# Substitutions in a nanobody directed at a Nitrospina HPt domain-containing protein

The target was an HPt domain-containing protein from Nitrospina.

Target sequence: MNQPNPSPEKIPVLIPKELSPLIPGYLDDRRQDVERMRAFLEQNDFATLKNLAHMIKGSGASYGFEELSYLGEVLETAADNEPEKIKPTLERMVRYLDNVEIEYV

Starting nanobody, numbered sequentially rather than by an antibody scheme: QVQLVESGGGLVQAGGSLRLSCAASGSILRPLQPGWYRQAPGKQRELVATILGADFTYYADSVKGRFTISRDNAKNTVYLQMNSLKPEDTAVYYCRHPLLLEDGSYLYWGQGTQVTVSS

Here is the predicted structure of the unmutated complex.
Amino acid sequence: MNQPNPSPEKIPVLIPKELSPLIPGYLDDRRQDVERMRAFLEQNDFATLKNLAHMIKGSGASYGFEELSYLGEVLETAADNEPEKIKPTLERMVRYLDNVEIEYV
Amino acid sequence: QVQLVESGGGLVQAGGSLRLSCAASGSILRPLQPGWYRQAPGKQRELVATILGADFTYYADSVKGRFTISRDNAKNTVYLQMNSLKPEDTAVYYCRHPLLLEDGSYLYWGQGTQVTVSS
């Protein structure tokens, strides 16, 4: 069924069943990371923000959250070159975290 | 706008093979966890195979060892190679792409392609 793209909807993410005990904590940690990065941005502490973004980039895909790895890479690059992209990218990360719907397989 | 174009279905004798393709078009995209589902008459749609992450794939038990999912990112195309087909594999096969755009997240389904396996 090729449907037009309607209003935003949940993002299904398929995750191996054996990872299920780890996923709620992993996602909670990423929400805290967004808040930490907002604080670093207000302080102009781009070095610390970059390091945290690098860690998010390195871990997301391993849990099935490839979008988190992508957004981590965007934040890591933005910390060096394009700080104006940091806030919108953090907002995308929150929207992703709020809209994932996990299915264990 | 994104469009998923499915092909490769048809009628085949038991023991035969088919290769399904699903090409995504549009100005995207990072396809996330592309996969294939199927729906036989009178049954619920079921997950057949999906790419879960970088090197991780899932197959339903009923198709393990017979079906292989793969993708060609340069062509935005995902494939399902179906070998040793059985009449029980008869169904409409749908590709699914959870796609993420800069302004939101979207779930896209193909229109489906019929696979009929005769005895």
């Amino acid at each position: 069924m090729n449907q037009p793209n309607p209003s935003p909807e949940k993002i299904p993410v398929l995750i191996p069943k054996e990872l299920s005990p780890l996923i709620p904590g992993y996602l909670d940690d990423r929400r805290q990371d967004v808040e930490r990065m907002r604080a670093f941005l207000e302080q102009n502490d781009f070095a610390t923000l970059k390091n945290l973004a690098h860690m998010i980039k390195g871990s997301g895909a391993s849990y099935g959250f490839e979008e988190l790895s992508y957004l981590g890479e965007v934040l890591e690059t933005a910390a060096d070159n394009e700080p104006e992209k940091i806030k919108p990218t953090l907002e995308r990360m929150v929207r992703y975290l709020d809209n994932v719907e996990i299915e264990y397989v | 706008q994104v469009q998923l174009v499915e092909s490769g279905g048809g009628l085949v004798q038991a023991g035969g093979s088919l290769r399904l393709s699903c090409a995504a078009s549009g100005s995207i995209l990072r396809p996330l966890q592309p996969g294939w589902y199927r729906q036989a008459p009178g049954k619920q749609r079921e997950l057949v195979a999906t790419i879960l992450g970088a090197d991780f794939t899932y197959y339903a038990d009923s198709v393990k060892g017979r079906f292989t999912i793969s993708r060609d990112n340069a062509k935005n195309t995902v494939y399902l190679q179906m070998n040793s087909l059985k009449p029980e594999d008869t169904a409409v096969y749908y590709c699914r792409h959870p796609l993420l755009l800069e302004d939101g997240s979207y779930l896209y389904w193909g229109q489906g392609t019929q696979v009929t396996v005769s005895s």

Every binding outcome here was computed from a predicted structure, and nothing was measured.

## CDR1 and its neighborhood

Variant 1 carried R30S in CDR1 and was predicted to bind worse than the starting design, which served as the first reference. The binder's Arg30 had formed a salt bridge with target Glu67 and lain against target Tyr70, although it also sat near the like charge of target Arg92. With serine, the model found no reliable binding arrangement. Arginine's charge and reach probably outweighed any repulsion.

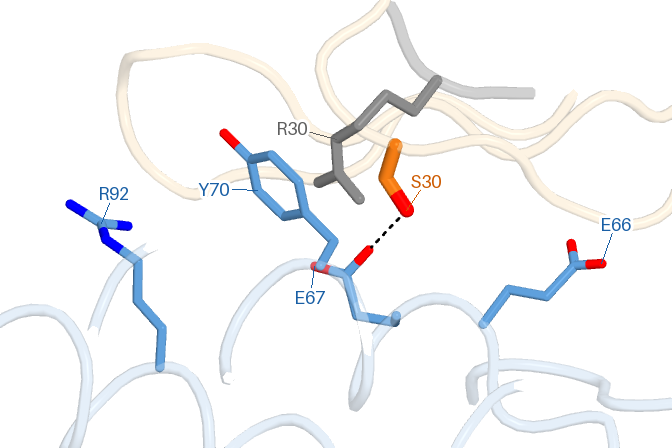
R30S is shown with target Glu66, Glu67, Tyr70 and Arg92, with the old side chain gray, the new one orange and the target residues blue. In every panel, a dashed line is a polar contact in that particular model; a bond that most other predictions lack is treated as absent in the text.

Variant 2, with P34V in CDR1, scored below the reference. The binder's Pro34 had no stable contact with the target, yet the valine variant could not be placed with confidence. The contacts did not explain this, though proline restricts the backbone and may have helped to shape the loop.

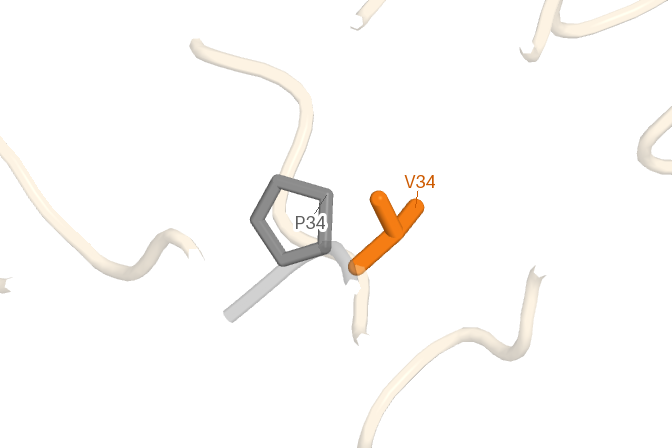
P34V is shown with the variant laid onto the earlier design's pose and no target residue close enough to draw.

## CDR3, CDR2 and the target's strands

In variant 3, the CDR3 substitution E102W made the nanobody less likely to bind, by the model. Its Glu102 had only grazed target Arg92 and Arg95, and tryptophan gave no dependable complex. Opposite charges attract even without close packing, so a bulky neutral ring may have been a poor exchange beside these arginines.

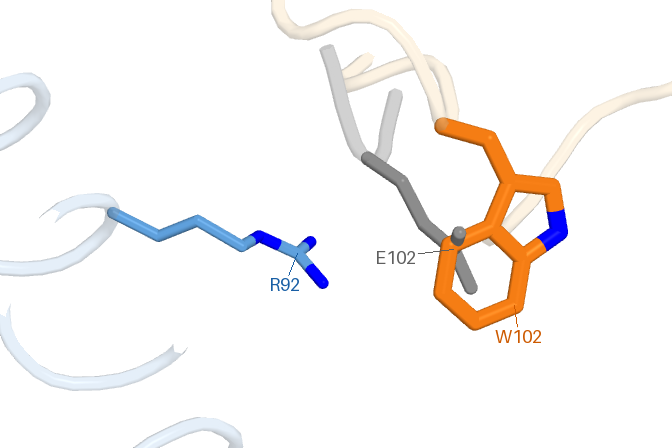
E102W is shown beside target Arg92.

Variant 4 combined L52F in CDR2 with E102W and Y108I in CDR3, and its predicted binding was worse. The binder's Leu52 had nestled against target Leu14, Pro16 and Val105, a hydrophobic patch on the strands, while its Tyr108 had brushed target Gln3. The new binding arrangement was uncertain. Because E102W had already been unfavorable alone, the result said little about the other two substitutions.

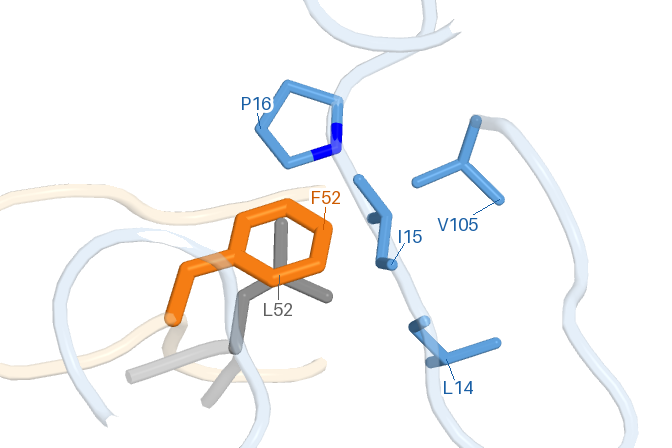
L52F is shown with target Leu14, Ile15, Pro16 and Val105.

Variant 5 introduced P98L in CDR3 and scored far above the starting design, becoming the new reference. The binder's Pro98 had rested on target Pro12, whereas Leu98 made only light contact with target Ile11 and Pro12. Elsewhere, binder Leu32 gained packing against target Glu66, and binder Ser105 exchanged its contact with target Ile11 for a backbone hydrogen bond to target Ser7. The gain belonged to this single substitution, but leucine's own contacts hardly accounted for its size. Removing proline's backbone constraint may have let CDR3 settle more favorably while keeping the position nonpolar.

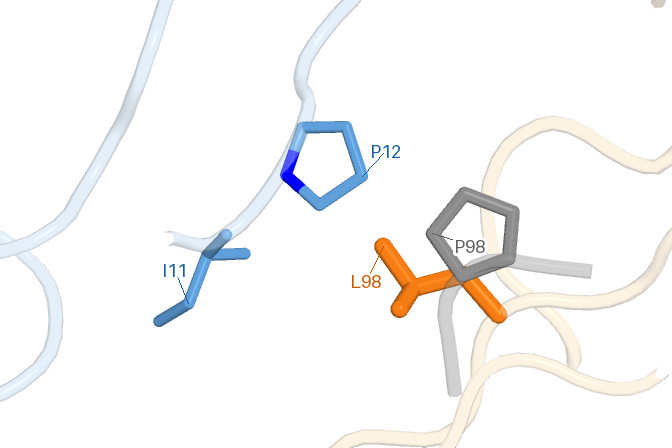
P98L is shown with target Ile11 and Pro12.

Variant 6 added T50L and F56N in CDR2 and Y106I in CDR3, and was predicted to bind worse than the new reference. Binder position 50 kept its contact with target Leu14, and binder position 106 remained peripheral. The binder's Phe56 had lain against target Pro16, but Asn56 merely skimmed target Ala61 and Ser62. Binder Leu52 also lost target Val105, although binder Ser105 regained target Ile11. Reduced hydrophobic cover of the strands was a plausible cause, but no substitution was tested separately.

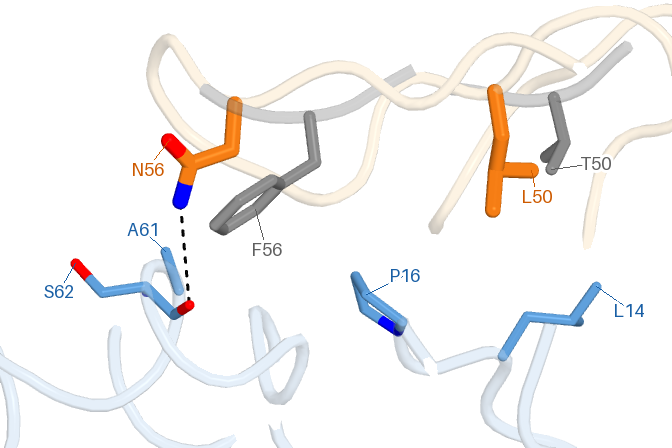
F56N and T50L are shown with target Leu14, Pro16, Ala61 and Ser62.

With Y58N in CDR2, variant 7 was far less likely to bind, by the model. Both tyrosine and asparagine contacted target Val105, and the only interaction lost was the backbone hydrogen bond from binder Ser105 to target Ser7. That left the size of the drop largely unexplained. A small polar amide probably covered the valine less effectively than a broad aromatic ring had.

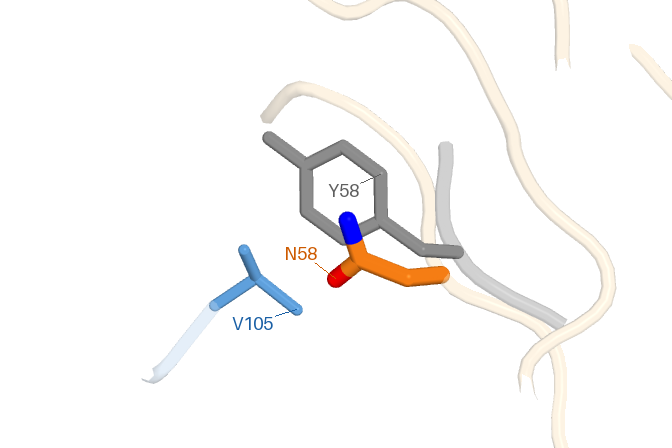
Y58N is shown beside target Val105.

Variant 8 brought together L52S and F56W in CDR2 and Y108R in CDR3, and scored far below the reference. The nanobody shifted, and its Trp56 reached target Ile15, Pro16 and Val105, but its Ser52 left the hydrophobic patch and only grazed target Glu66. Binder Arg108 lacked the tyrosine's packing against target Pro4, and binder Leu100 lost target Ile11 and Tyr96. The tryptophan's added contacts apparently could not offset losses across both loops.

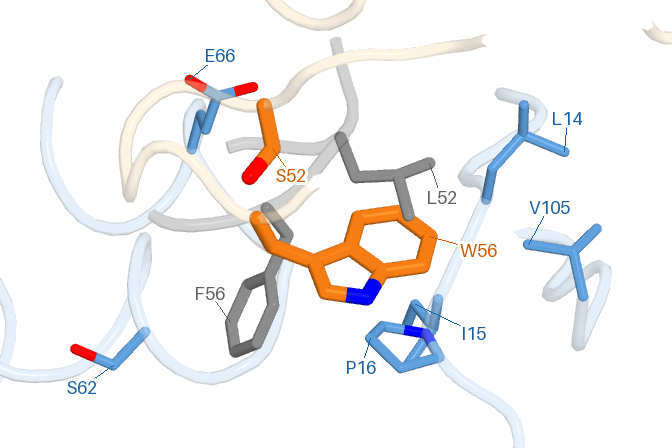
F56W and L52S are shown with target Leu14, Ile15, Pro16, Ser62, Glu66 and Val105.

For variant 9, which had L52I and F56M in CDR2 and L100K in CDR3, predicted binding was far worse. The CDR2 substitutions kept hydrophobic side chains at positions that had faced the strands. Lysine, however, put a charge where binder Leu100 had fitted against target Ile11, Glu67 and Tyr96. Partly burying that charge could have been costly despite the nearby glutamate, but the model gave no trustworthy structure in which to check this.

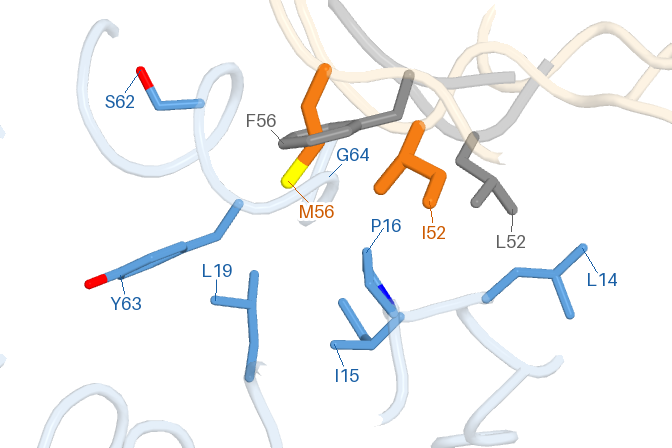
L52I and F56M are shown with target Leu14, Ile15, Pro16, Leu19, Ser62, Tyr63 and Gly64.

Variant 10 altered each loop, with R30K in CDR1, L52F in CDR2 and L107G in CDR3, and scored far below the reference. Its position on the target was unresolved. Lysine kept the charge of binder Arg30 but lacked the guanidinium group that had paired with target Glu67, and phenylalanine added bulk at the strand patch. Glycine may have loosened the backbone where binder Leu107 had hydrogen-bonded to target Asn5. Any of these could have contributed.

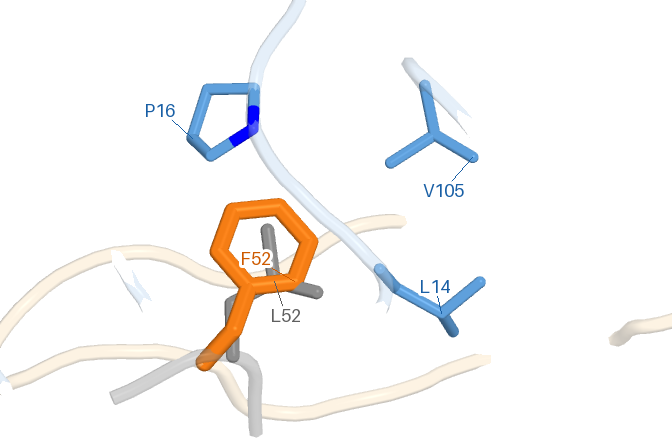
L52F is shown with target Leu14, Pro16 and Val105.

## The loops along the target's helices

Variant 11 contained G53N in CDR2 with L101E and Y108L in CDR3, and scored about level with the reference, so it was not carried forward. Binder positions 53 and 101 touched the target only lightly before and after. As the nanobody shifted, its residue 108 lost target Pro4, while its Leu107 gained packing against target Pro12. Either these positions tolerated the substitutions or their effects cancelled.

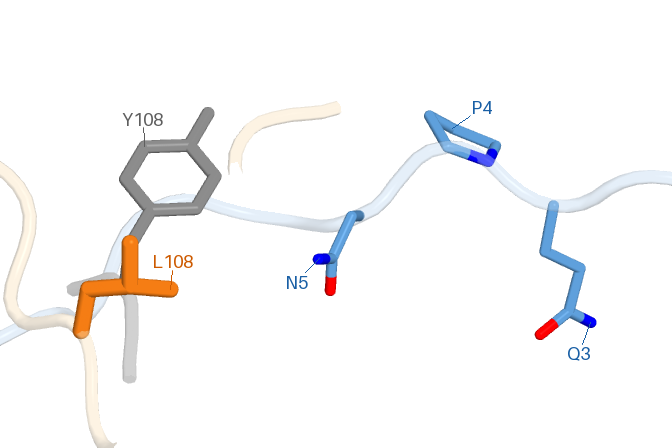
Y108L is shown with target Gln3, Pro4 and Asn5.

Variant 12 placed G53S, A54L and F56L in CDR2. It was predicted to bind better and became the reference, with P98L retained. The binder's Gly53 and Ala54 had scarcely reached target Glu66, whereas Ser53 packed against it and Leu54 made a backbone hydrogen bond to it. Binder Leu56 preserved the contact with target Pro16, showing that this contact needed no aromatic ring. Closer engagement of the helix may have outweighed the loss of contacts between binder Leu52 and target Val105 and between binder Ser105 and target Ser7.

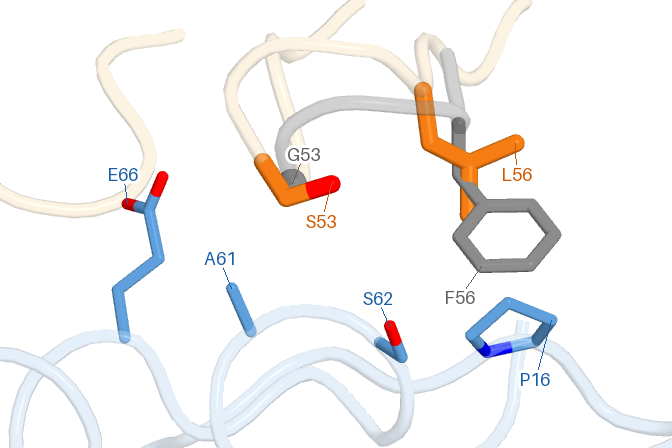
G53S and F56L are shown with target Pro16, Ala61, Ser62 and Glu66.

R30L and Q33L in CDR1, together with L100N in CDR3, left variant 13 far less likely to bind, by the model. No convincing complex emerged. Leucine could reproduce neither the salt bridge of binder Arg30 nor a side-chain hydrogen bond from binder Gln33 to the backbone of target Leu14. Asparagine, conversely, put a polar group at a packing position. Each substitution plausibly mismatched its site, though their shares could not be separated.

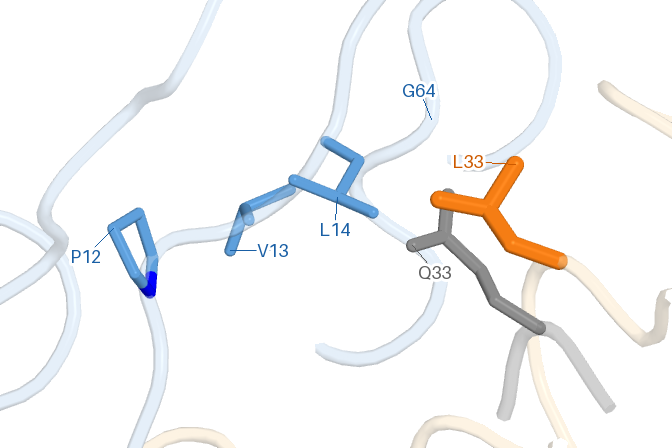
Q33L is shown with target Pro12, Val13, Leu14 and Gly64.

Variant 14 carried L32N in CDR1, S53A in CDR2 and Y106H in CDR3. It scored above the reference and replaced it. The binder's Leu32 had only brushed target Glu66 and Glu67, but Asn32 hydrogen-bonded to the backbone of target Gly64 and lay against target Glu66, a setting suited to a small amide. Binder Ala53 packed against target Ser62 and Tyr63, while binder His106 made no lasting contact.

The nanobody also shifted. Its Arg30 traded target Glu67 for Glu73 and moved clear of target Arg92. Binder Leu29 gained target Tyr70 and binder Leu52 recovered target Val105, although binder Leu100 lost target Ile11. The new hydrogen bond and reduced repulsion may both have helped, but the credit belonged to the substitutions as a set.

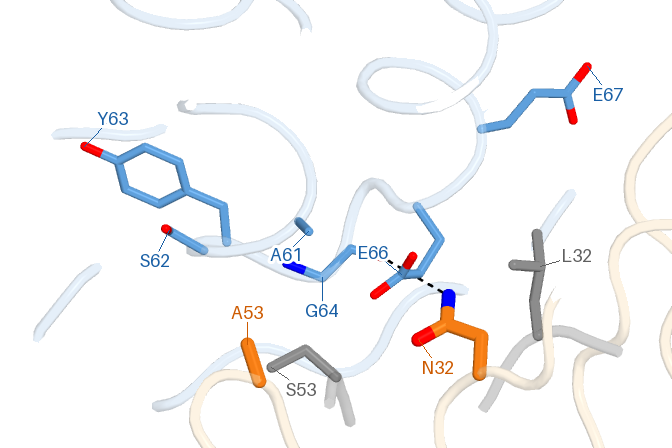
S53A and L32N are shown with target Ala61, Ser62, Tyr63, Gly64, Glu66 and Glu67.

Variant 15, with N32F in CDR1 and A53G and D55G in CDR2, was predicted to bind worse than this reference. The binder's Phe32 still touched target Glu66 but lacked the hydrogen bond to target Gly64. Without alanine's methyl group, binder Gly53 no longer engaged target Ser62 and Tyr63. Binder position 55 had no steady contact in either form, so the losses at 32 and 53 offered the more direct explanation.

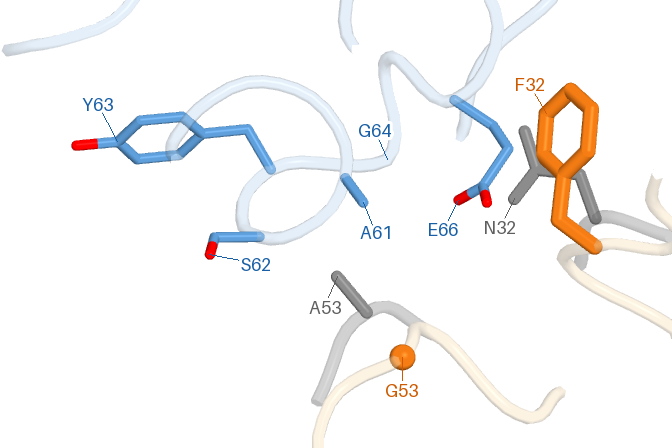
N32F and A53G are shown with target Ala61, Ser62, Tyr63, Gly64 and Glu66.

In variant 16, L29M in CDR1, L54Q in CDR2 and S105R in CDR3 made binding far less likely, by the model. Binder Met29 kept the contact with target Tyr70, but binder Gln54 lost the leucine's contact with target Ser62. The binder's Ser105 had sat against target Ile11 and hydrogen-bonded to target Glu67 through both backbone and side chain. Arg105 did neither, perhaps because it was too large for the site despite its complementary charge. The hydrogen bond from binder Arg96 to the backbone of target Pro12 also disappeared.

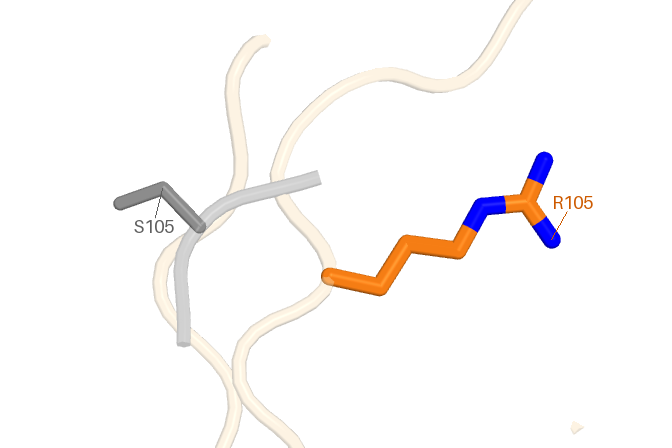
S105R is shown with the old binder laid onto the new pose and no target residue close enough to draw.

Variant 17 joined N32F in CDR1 to L52I and T57L in CDR2, and scored below the reference. Binder Phe32 again lacked the hydrogen bond to target Gly64. Binder Ile52 retained target Pro16 but lost target Leu14 and Val105, suggesting that side-chain shape mattered as well as hydrophobicity. Binder position 57 stayed out of steady contact. Binder Ala53 and Leu54 lost their packing around target Ser62, and new contacts with target Pro12 and Pro16 evidently did not compensate.

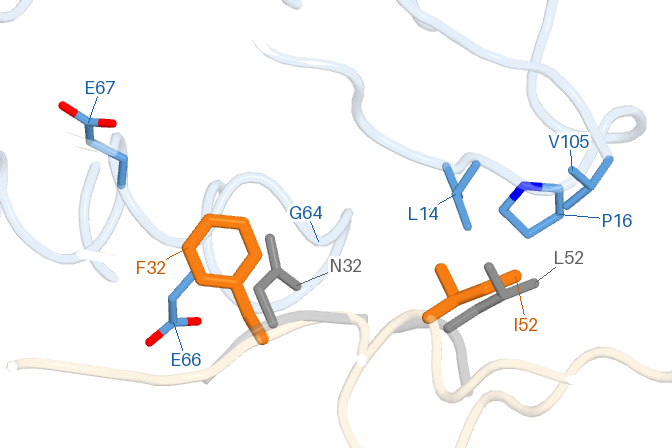
L52I and N32F are shown with target Leu14, Pro16, Gly64, Glu66, Glu67 and Val105.

## The interface as a whole

Variant 14 was the best design and was predicted to bind far better than the start, with a confidently modelled interface. Relative to the starting nanobody, it carried L32N, G53A, A54L, F56L, P98L and Y106H.

Final sequence: QVQLVESGGGLVQAGGSLRLSCAASGSILRPNQPGWYRQAPGKQRELVATILALDLTYYADSVKGRFTISRDNAKNTVYLQMNSLKPEDTAVYYCRHLLLLEDGSHLYWGQGTQVTVSS

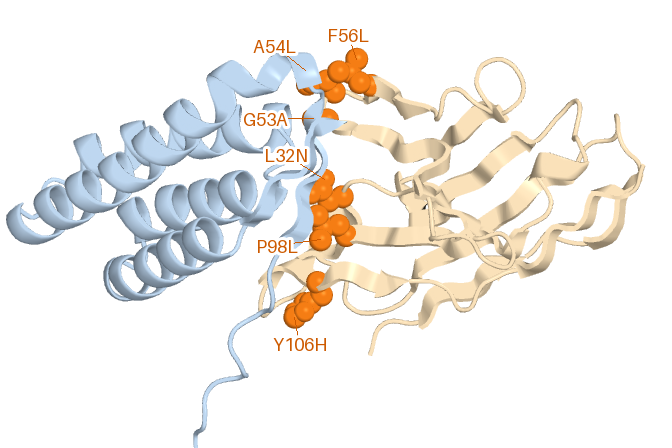
The whole final complex is shown with the target pale blue, the binder pale orange and the side chains that differ from the start as orange spheres.

On the target's strands, the predictions favored hydrophobic cover supported by hydrogen bonds to the backbone. The binder's Leu52 and Tyr58 covered the patch formed by target Leu14, Pro16 and Val105, while its Gln33 and Arg96 bonded to the backbone of target Leu14 and Pro12, respectively. Leucine in place of proline at binder position 98, beside target Ile11, was the only gain traced to a single substitution.

Along the helices, they favored a closer match of charge and size. The binder's Arg30 paired with target Glu66 and Glu73, and its Leu29 and Leu100 lay against target Tyr70. Compact binder residues completed the fit: Asn32 at target Gly64, Ala53 at target Ser62 and Tyr63, and Ser105 at target Glu67.

The predictions argued most directly against R30S, P34V, Y58N and E102W, each unfavorable alone. With less certainty, because the substitutions came in groups, they also disfavored replacing binder Leu52, putting a polar or charged residue at binder position 100, and introducing phenylalanine at 32 or arginine at 105 in place of small hydrogen-bonding side chains.